Engineer: The target is a DUF86 domain-containing protein from an Actinomycetota bacterium, and the binder is a nanobody. Residue numbers run sequentially along each chain.

Target sequence: MIRSDEQRVADILEFADKLERYVLKGYDEFCSEFGTGLAVERLLELIGEATSHLSDEYKQSIPEIPWKEIAGMRTLLAHAYHRIDFAIVWTTATTSVPELARYIRAK

Starting nanobody, the first baseline: EVQLVESGGGLVQTGDSLRLSCAASGSTFSRSHSAWFRQAPGKQRELVARVDSDGSTEYADFAKVRFTISRDTAKQTVYLQMSSLRPEDTAVYYCAVIPLFLFYWGQGTQVTVSS

Here is the predicted structure of the unmutated complex.
Amino acid sequence: MIRSDEQRVADILEFADKLERYVLKGYDEFCSEFGTGLAVERLLELIGEATSHLSDEYKQSIPEIPWKEIAGMRTLLAHAYHRIDFAIVWTTATTSVPELARYIRAK
Amino acid sequence: EVQLVESGGGLVQTGDSLRLSCAASGSTFSRSHSAWFRQAPGKQRELVARVDSDGSTEYADFAKVRFTISRDTAKQTVYLQMSSLRPEDTAVYYCAVIPLFLFYWGQGTQVTVSS
Repeated sequence: MIRSDEQRVADILEFADKLERYVLKGYDEFCSEFGTGLAVERLLELIGEATSHLSDEYKQSIPEIPWKEIAGMRTLLAHAYHRIDFAIVWTTATTSVPELARYIRAK
Repeated sequence: EVQLVESGGGLVQTGDSLRLSCAASGSTFSRSHSAWFRQAPGKQRELVARVDSDGSTEYADFAKVRFTISRDTAKQTVYLQMSSLRPEDTAVYYCAVIPLFLFYWGQGTQVTVSS
């Protein structure tokens, strides 16, 4: 793993850890708490941005991860700018992000 | 690619039970997460229940007591058992299969609960 990959991986893991904090109280609290959905969306976008800077070699070392889709996270969340799709954001944050972190930590 | 077919919806009365089924075809997504969502007219889509690849489950508060999500990995089918149905449960119910960041959706099945 090259040095810039190391930094971007650390960023992804940090964002995943911060995101976990926002989902601790469950789905209904997530949907009702002011600002939580926006914070989680921003963290997902930051994970996508960090992913876009990972080397092809690093990405190829974990082919189970859909790196292109993660890097395009802003597009995945495009309609959330004006309307947050809480169900999709919640599901991504509570299943996919922890699974991504697990794959990365296992390297 | 995953194709999903929901079934089991219909018109029922308050207090009735219904079981929704969602069959996956053309793929082995046994390591995916599975979920049911619903969308009532004029409302946002909301999570009903999710079953993760390791078998753990999560429910929305309205579903915790009355609904049960389960799956049969051999048949690649996810179920939603709904009991004590109320008019506010009226919605199109959507099955989703989530391998990792990707959402595959079914067409939806209508559930209508009359008073």

Every structure and binding outcome discussed here is a computational estimate drawn from predicted interfaces; none has been measured. Trial 1 is Phe103Ile, in CDR3. What does the phenylalanine do, and what happens when it is replaced?

Analyst: In the baseline, binder Phe103 lies against target Ile88 and Thr91. The mutation is far inferior by the score, so the baseline stays as it is. The model no longer places the binder with confidence, which leaves no new contacts to read. A likely reason is that isoleucine, though still greasy, is smaller and lacks the flat aromatic ring that covers these two target residues.

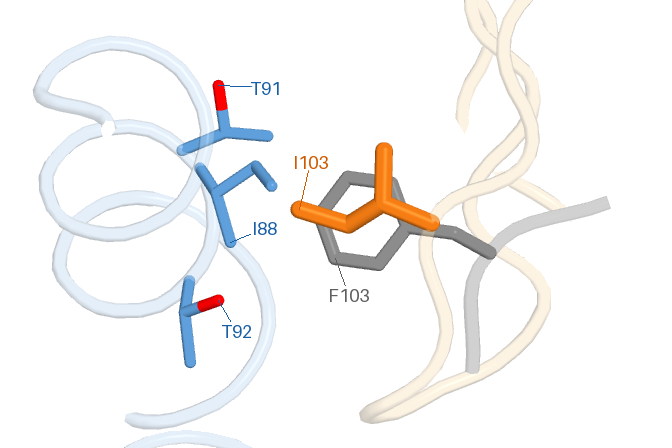
Close-up of Phe103Ile, with the old side chain in gray, the new one in orange and target residues Ile88, Thr91 and Thr92 in blue. Dashes in these pictures mark polar contacts in a single prediction; the text goes by what most predictions agree on, which may be fewer bonds.

Engineer: Trial 2 moves to CDR2 with Glu58Ala. What is the glutamate touching?

Analyst: Binder Glu58 hydrogen-bonds to target Trp90 and also rests against it. With alanine there, the design is superior by the score and becomes the new baseline. The hydrogen bond is gone, but Ala58 still meets Trp90. Binder Leu47 and Arg50 now reach Trp90 too, and binder Ala60 meets target Tyr27. The probable gain is room: a small, uncharged side chain lets its neighbors share the large aromatic surface of Trp90.

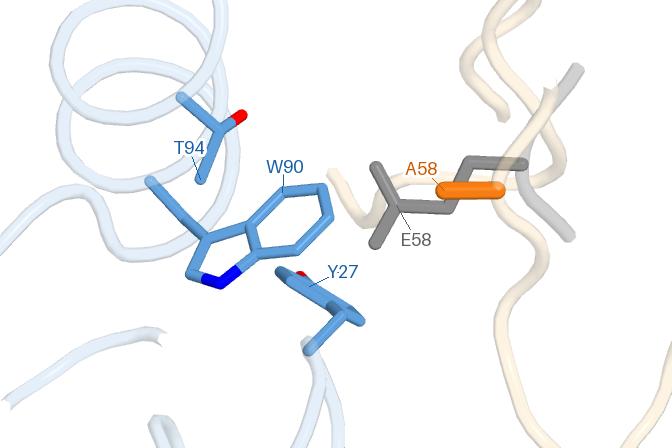
Close-up of Glu58Ala, with target residues Tyr27, Trp90 and Thr94.

Engineer: Trial 3 is Leu102Lys, in CDR3, on the baseline that now carries Ala58. What does the leucine contribute?

Analyst: Binder Leu102 has one partner, target Glu69, which it touches without any charge pairing. Swapping it for lysine leaves the score about level, so the mutation is not carried forward. Lys102 keeps the contact and adds a salt bridge with Glu69, a natural match of opposite charges. Elsewhere, binder Phe37 loses its contact with target Thr91, and binder Leu100 loses target Tyr103. Those losses may offset the new salt bridge.

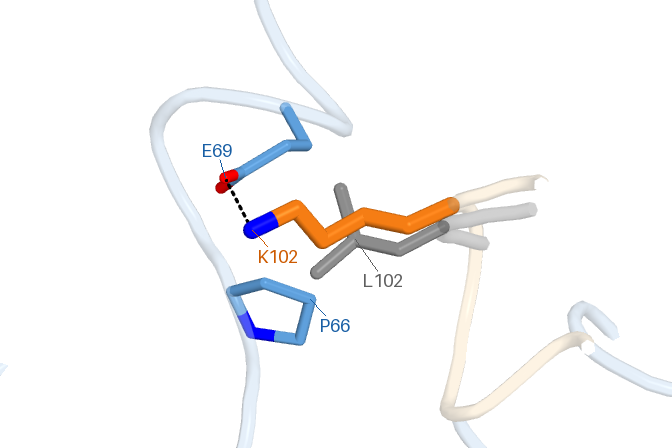
Close-up of Leu102Lys, with target residues Pro66 and Glu69.

Engineer: Trial 4 combines three mutations: Arg50Lys/Leu100Asp/Leu102Phe. The first is in CDR2, the others in CDR3. What do the original residues hold?

Analyst: Binder Arg50 hydrogen-bonds to target Thr94 and lies along Trp90 and Thr95. Binder Leu100 is buried among target Ile65, Pro66, Ser96, Glu99 and Tyr103, while Leu102 touches Glu69. Predicted affinity falls sharply, and the baseline is unchanged. No trustworthy placement of the binder remains, so the new contacts are unknown. The trial cannot say which mutation does the damage, though an aspartate at 100 is a plausible contributor, since it puts a negative charge among greasy residues and near target Glu99.

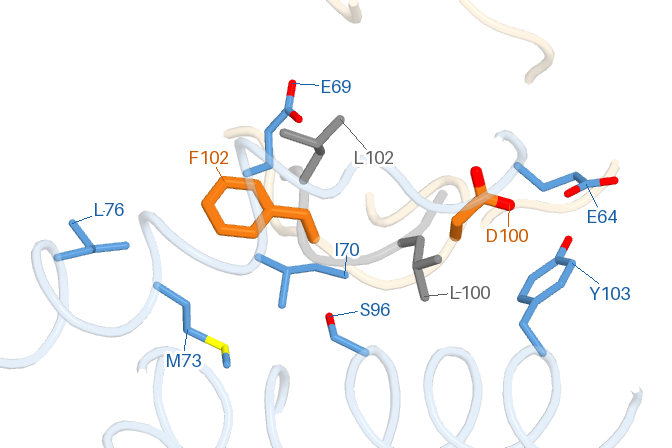
Close-up of Leu100Asp and Leu102Phe, with target residues Glu64, Glu69, Ile70, Met73, Leu76, Ser96 and Tyr103.

Engineer: Trial 5 is His33Thr, in CDR1. How much is the histidine doing?

Analyst: On paper, a fair amount: binder His33 sits against target Thr95 and hydrogen-bonds to target Glu99. Yet the score hardly moves with threonine, and the baseline stands. Thr33 only grazes Thr95, the hydrogen bond to Glu99 disappears, and binder Phe37 loses target Thr91. The contacts alone would suggest a cost, so they don't explain the level result. One inference is that the histidine's hydrogen bond adds little to the predicted binding.

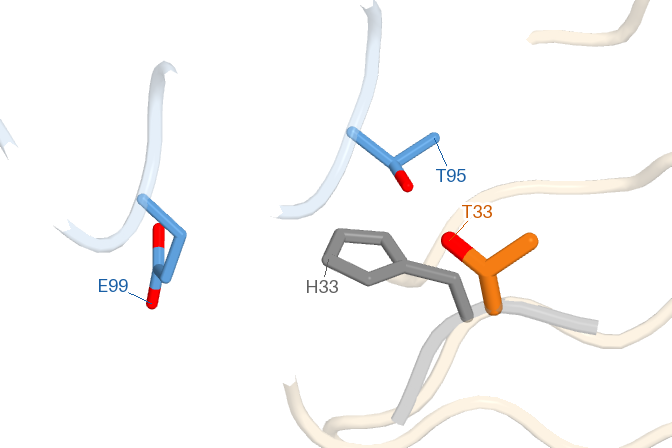
Close-up of His33Thr, with target residues Thr95 and Glu99.

Engineer: Trial 6 is Phe101Tyr, in CDR3, which adds just one hydroxyl group. What surrounds the phenylalanine?

Analyst: More of the target than any other binder side chain meets. Phe101 contacts target Ile70, Met73, Thr92, Ser96, Val97 and Leu100, and its backbone hydrogen-bonds to Ser96. Tyrosine proves far inferior by the score, and the baseline is kept. The model loses its confident placement, so there is no new interface to describe. Tyrosine keeps the ring, so the likely problem is its polar hydroxyl, which has to fit into surroundings that are mostly greasy.

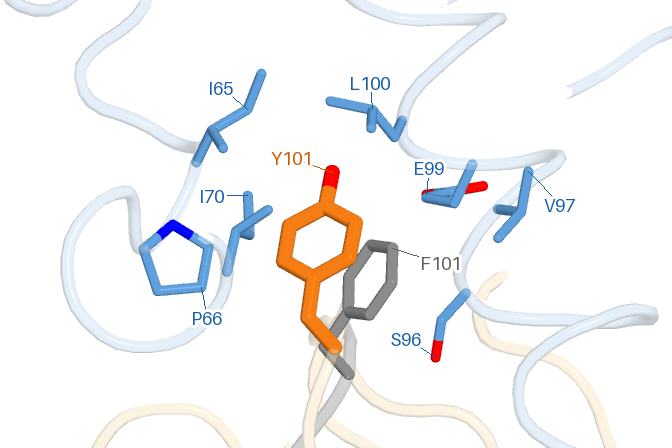
Close-up of Phe101Tyr, with target residues Ile65, Pro66, Ile70, Ser96, Val97, Glu99 and Leu100.

Engineer: Trial 7 groups Ser34Met/Ser53Tyr/Pro99His, one mutation in each CDR. Do the old residues touch the target?

Analyst: Hardly. Binder Ser34 and Ser53 have no steady contact, and binder Pro99 only skims target Glu99. Together, the three mutations are superior by the score and join the baseline. Even so, Met34 and His99 show no steady contact, and Tyr53 just reaches Glu99. Around them, binder Ile98 gains target Thr91, binder Leu100 loses target Ser96, and binder Arg31 comes near target Arg102, a pairing of like charges. These small shifts do not account for the gain, and the trial cannot divide the credit among the three.

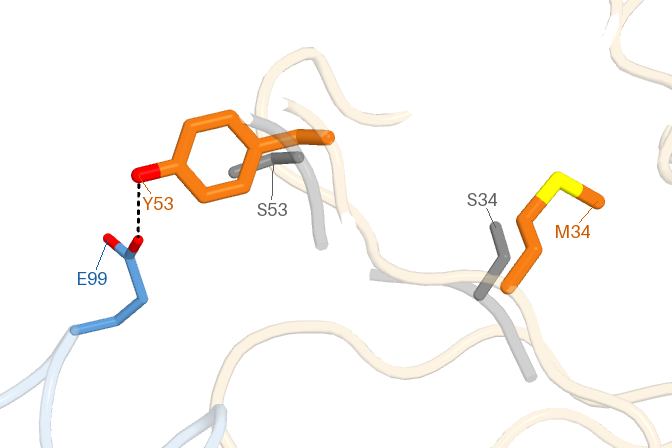
Close-up of Ser53Tyr and Ser34Met, with target residue Glu99.

Engineer: Trial 8 is Leu100Phe, in CDR3. What does the leucine touch in the new baseline, and does a larger greasy residue suit the site?

Analyst: Binder Leu100 now lies against target Ile65, Pro66 and Tyr103. Phenylalanine is far inferior by the score, so leucine remains. Curiously, Phe100 touches more: it keeps those three, adds target Glu64 and Glu99, and gains a backbone hydrogen bond to Ser96. Binder Arg31 and Arg50 also pick up hydrogen bonds, to target Tyr103 and Thr95. Against that, binder Leu47 loses both its backbone hydrogen bond to target Tyr27 and its contact with that residue. The ring's extra bulk may disturb the fit elsewhere. More contacts do not guarantee better predicted binding.

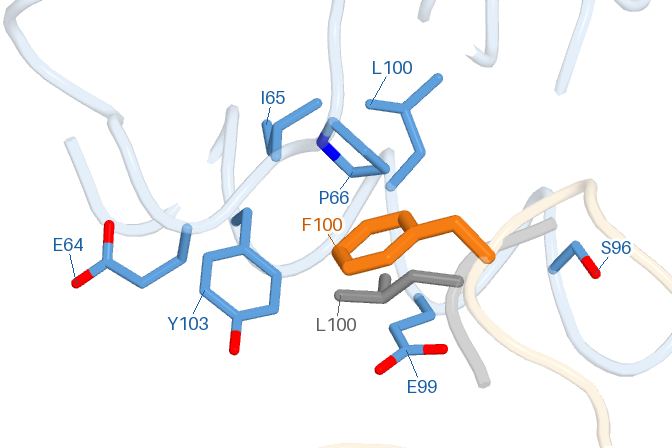
Close-up of Leu100Phe, with target residues Glu64, Ile65, Pro66, Ser96, Glu99, Leu100 and Tyr103.

Engineer: Trial 9 changes three CDR2 positions: Arg50His/Tyr53Lys/Ala58Val. What is there to begin with?

Analyst: Binder Arg50 hydrogen-bonds to target Thr94 and lies against Thr95, Tyr53 lightly meets Glu99, and Ala58 rests on Trp90. The combination is inferior by the score, and the baseline does not change. His50 keeps only a faint contact with Thr95, and Val58 has no steady partner. Lys53 does form a salt bridge with target Glu99, but it also sits near the positive charge of target Arg102. The weakened contacts at 50 and 58 probably outweigh the new salt bridge, though the three effects cannot be separated.

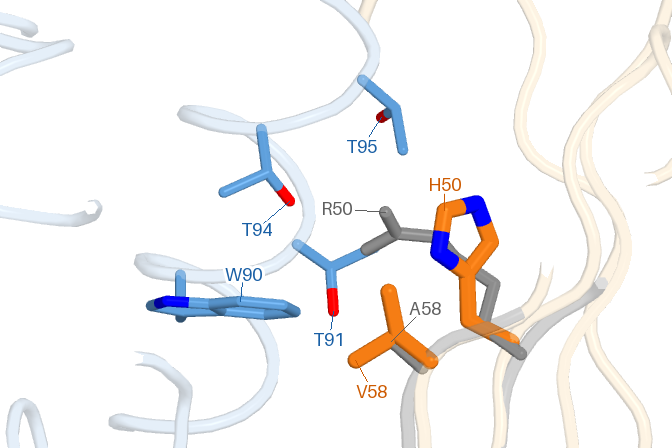
Close-up of Arg50His and Ala58Val, with target residues Trp90, Thr91, Thr94 and Thr95.

Engineer: Trial 10 returns to Leu102Lys, this time on a baseline that includes Met34, Tyr53 and His99. Is the leucine's role still the same?

Analyst: Yes, binder Leu102 still touches only target Glu69. Here lysine is superior by the score, and it enters the baseline. Lys102 keeps the contact and forms the salt bridge with Glu69, as it did in trial 3. This time no contacts are lost elsewhere, which may be why the same mutation now registers as a gain. Its value seems to depend on the rest of the design.

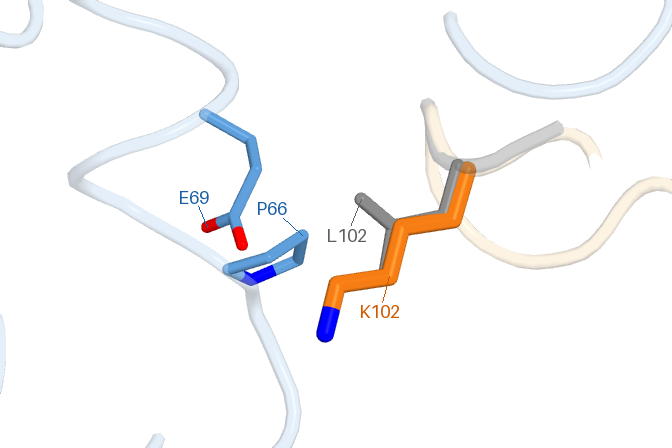
Close-up of Leu102Lys on the later baseline, with target residues Pro66 and Glu69.

Engineer: Trial 11 is Leu100Glu. What would the glutamate be replacing?

Analyst: It replaces a greasy side chain set against target Ile65, Pro66, Glu99 and Tyr103. Predicted affinity falls by a large margin, and the baseline holds. Glu100 keeps only Pro66. Nearby, binder Arg31 loses its salt bridge and contact with target Glu99, along with its contact with target Arg102. The likely reason is charge: a negative side chain is poorly matched to greasy neighbors and to the like charge of Glu99.

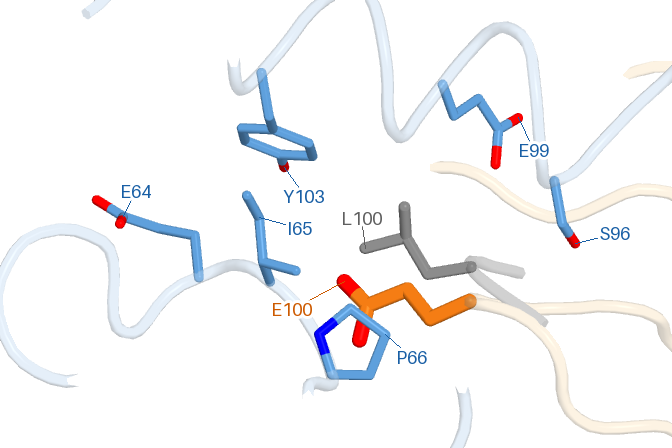
Close-up of Leu100Glu, with target residues Glu64, Ile65, Pro66, Ser96, Glu99 and Tyr103.

Engineer: Trial 12 is Arg50Tyr/Phe101Lys/Phe103Pro, one mutation in CDR2 and two in CDR3. Which contacts are at stake?

Analyst: Binder Arg50 holds target Trp90, Thr94 and Thr95, the last two by a hydrogen bond and by contact respectively. Phe101 has its six target neighbors and the backbone hydrogen bond to Ser96, and Phe103 covers Ile88 and Thr91. The triple mutant is far inferior by the score, and the baseline is retained. The binder's placement is again too uncertain to read. Both aromatic rings are removed at once, a probable cause, but the trial does not isolate any one mutation.

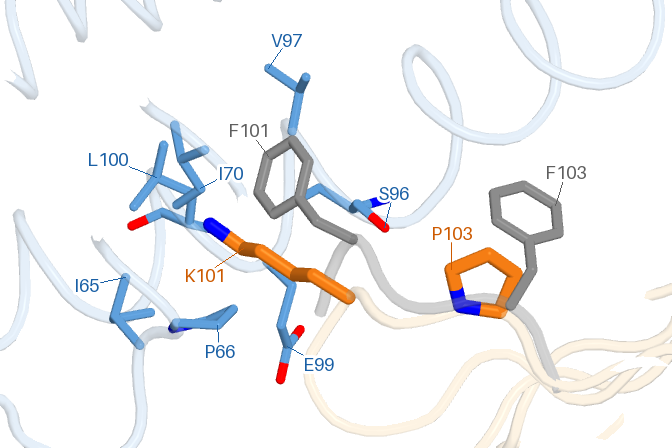
Close-up of Phe101Lys and Phe103Pro, with the variant laid onto the earlier design's pose and target residues Ile65, Pro66, Ile70, Ser96, Val97, Glu99 and Leu100.

Engineer: Trial 13 is His33Gln/Ile98Thr/Phe103Val, spanning CDR1 and CDR3. What do those three touch beforehand?

Analyst: Binder His33 meets target Thr95, Ile98 meets Thr91, and Phe103 meets Ile88 and Thr91. The set is far inferior by the score, leaving the baseline as it was. Gln33 gains a hydrogen bond to Thr95, and Thr98 touches both Thr91 and Thr95. Val103, however, only grazes Thr91 and loses Ile88. Further away, binder Gln44 loses its hydrogen bond to the backbone of target Ile84, and Leu47 loses its backbone hydrogen bond to Tyr27. The smaller side chain at 103 is a reasonable suspect, though not a proven one.

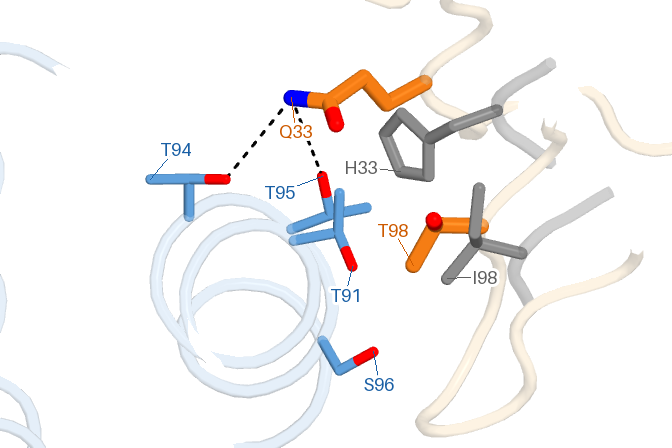
Close-up of Ile98Thr and His33Gln, with target residues Thr91, Thr94, Thr95 and Ser96.

Engineer: Trial 14 tries Leu100Phe again, now with Lys102 in the baseline. Does the leucine have the same neighbors?

Analyst: It touches target Ile65, Pro66, Glu99 and Tyr103. Phenylalanine is inferior by the score, though by less than in trial 8, and leucine stays. Phe100 reaches the same four residues, so the local contacts look intact. The losses are nearby: binder Arg31 no longer touches Glu99, and Lys102 loses its salt bridge with Glu69. Extra bulk at 100 may again be unsettling its surroundings.

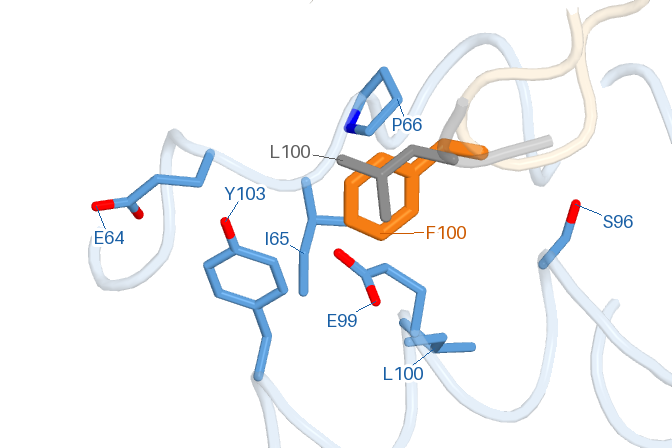
Close-up of Leu100Phe on the later baseline, with target residues Glu64, Ile65, Pro66, Ser96, Glu99, Leu100 and Tyr103.

Engineer: Trial 15 is Asp52Asn, in CDR2, which removes a negative charge. Does the aspartate matter to the target?

Analyst: Binder Asp52 makes only a marginal contact with target Thr95. The score is essentially unchanged, and the baseline keeps the aspartate. Asn52 makes the same slight contact. With so little interaction on either side of the change, the charge at this position probably counts for little.

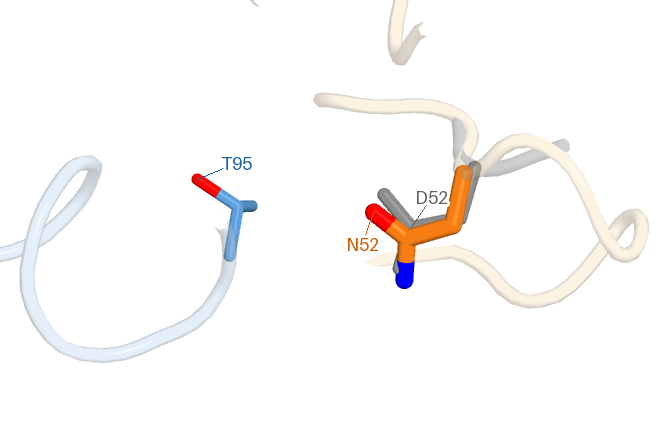
Close-up of Asp52Asn, with target residue Thr95.

Engineer: Trial 16 is Phe101Leu. It keeps the site greasy but gives up the ring. What follows?

Analyst: Binder Phe101 still has target Ile70, Met73, Thr92, Ser96, Val97 and Leu100 around it, plus the backbone hydrogen bond to Ser96. Leucine is far inferior by the score, and the baseline remains. Leu101 keeps the hydrogen bond and touches Glu69, Ile70, Met73, Thr92 and Ser96, but it loses Val97 and Leu100. Binder Arg50 also loses Trp90. Leucine probably fills the space less fully than the aromatic ring.

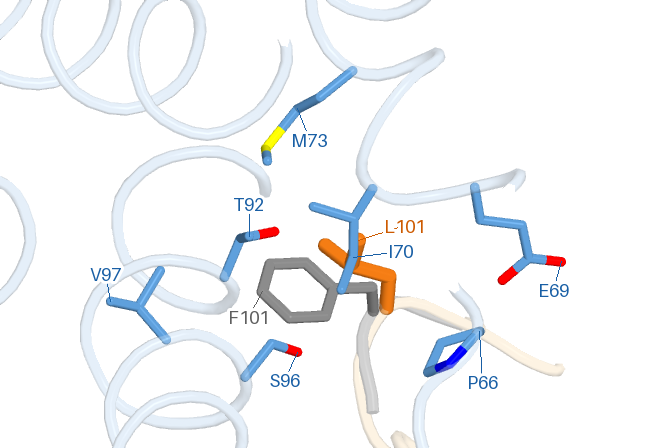
Close-up of Phe101Leu, with target residues Pro66, Glu69, Ile70, Met73, Thr92, Ser96 and Val97.

Engineer: Which design is the overall best, and how does it compare with the start?

Analyst: It is the baseline set in trial 10, which carries Ser34Met/Ser53Tyr/Glu58Ala/Pro99His/Leu102Lys. It is far superior to the start by the score, and its predicted interface is confident.

Final nanobody: EVQLVESGGGLVQTGDSLRLSCAASGSTFSRSHMAWFRQAPGKQRELVARVDYDGSTAYADFAKVRFTISRDTAKQTVYLQMSSLRPEDTAVYYCAVIHLFKFYWGQGTQVTVSS

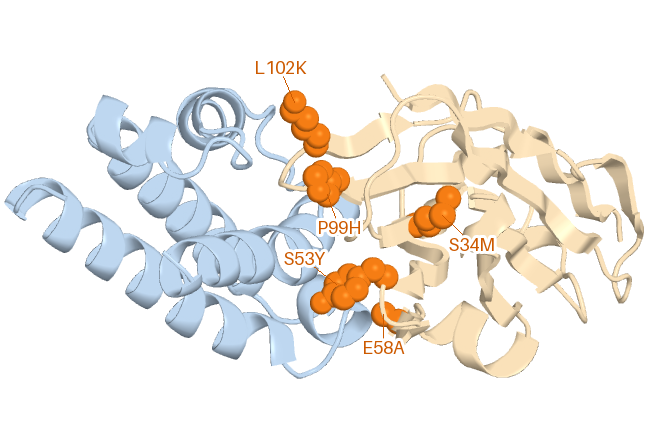
The whole final complex, with the target in pale blue, the binder in pale orange and the side chains that differ from the start as orange spheres.

Engineer: So what does this target want from a binder?

Analyst: The predictions favor a greasy, aromatic CDR3 core. Position 101 wants phenylalanine: tyrosine and leucine each fail badly alone. Position 103 also favors phenylalanine over isoleucine; valine and proline appear only in losing combinations. Position 100 wants leucine, since phenylalanine loses twice and glutamate loses heavily.

Around that core, charge and size matter. Lysine at 102 suits target Glu69, although its benefit appears only in the later baseline. A small alanine at 58 is favored over glutamate beside target Trp90. Arginine at 50 is worth keeping for its contacts with Trp90, Thr94 and Thr95, but its replacements were tested only in combinations, so that advice is tentative. Positions 33 and 52 tolerate the single changes tried. Met34, Tyr53 and His99 help as a set, for reasons the contacts do not show.

What to avoid is acidic side chains at 100, a polar group or a smaller side chain at 101, and the loss of the ring at 103. Nor should contacts simply be counted: Phe100 gains several in trial 8 and still loses.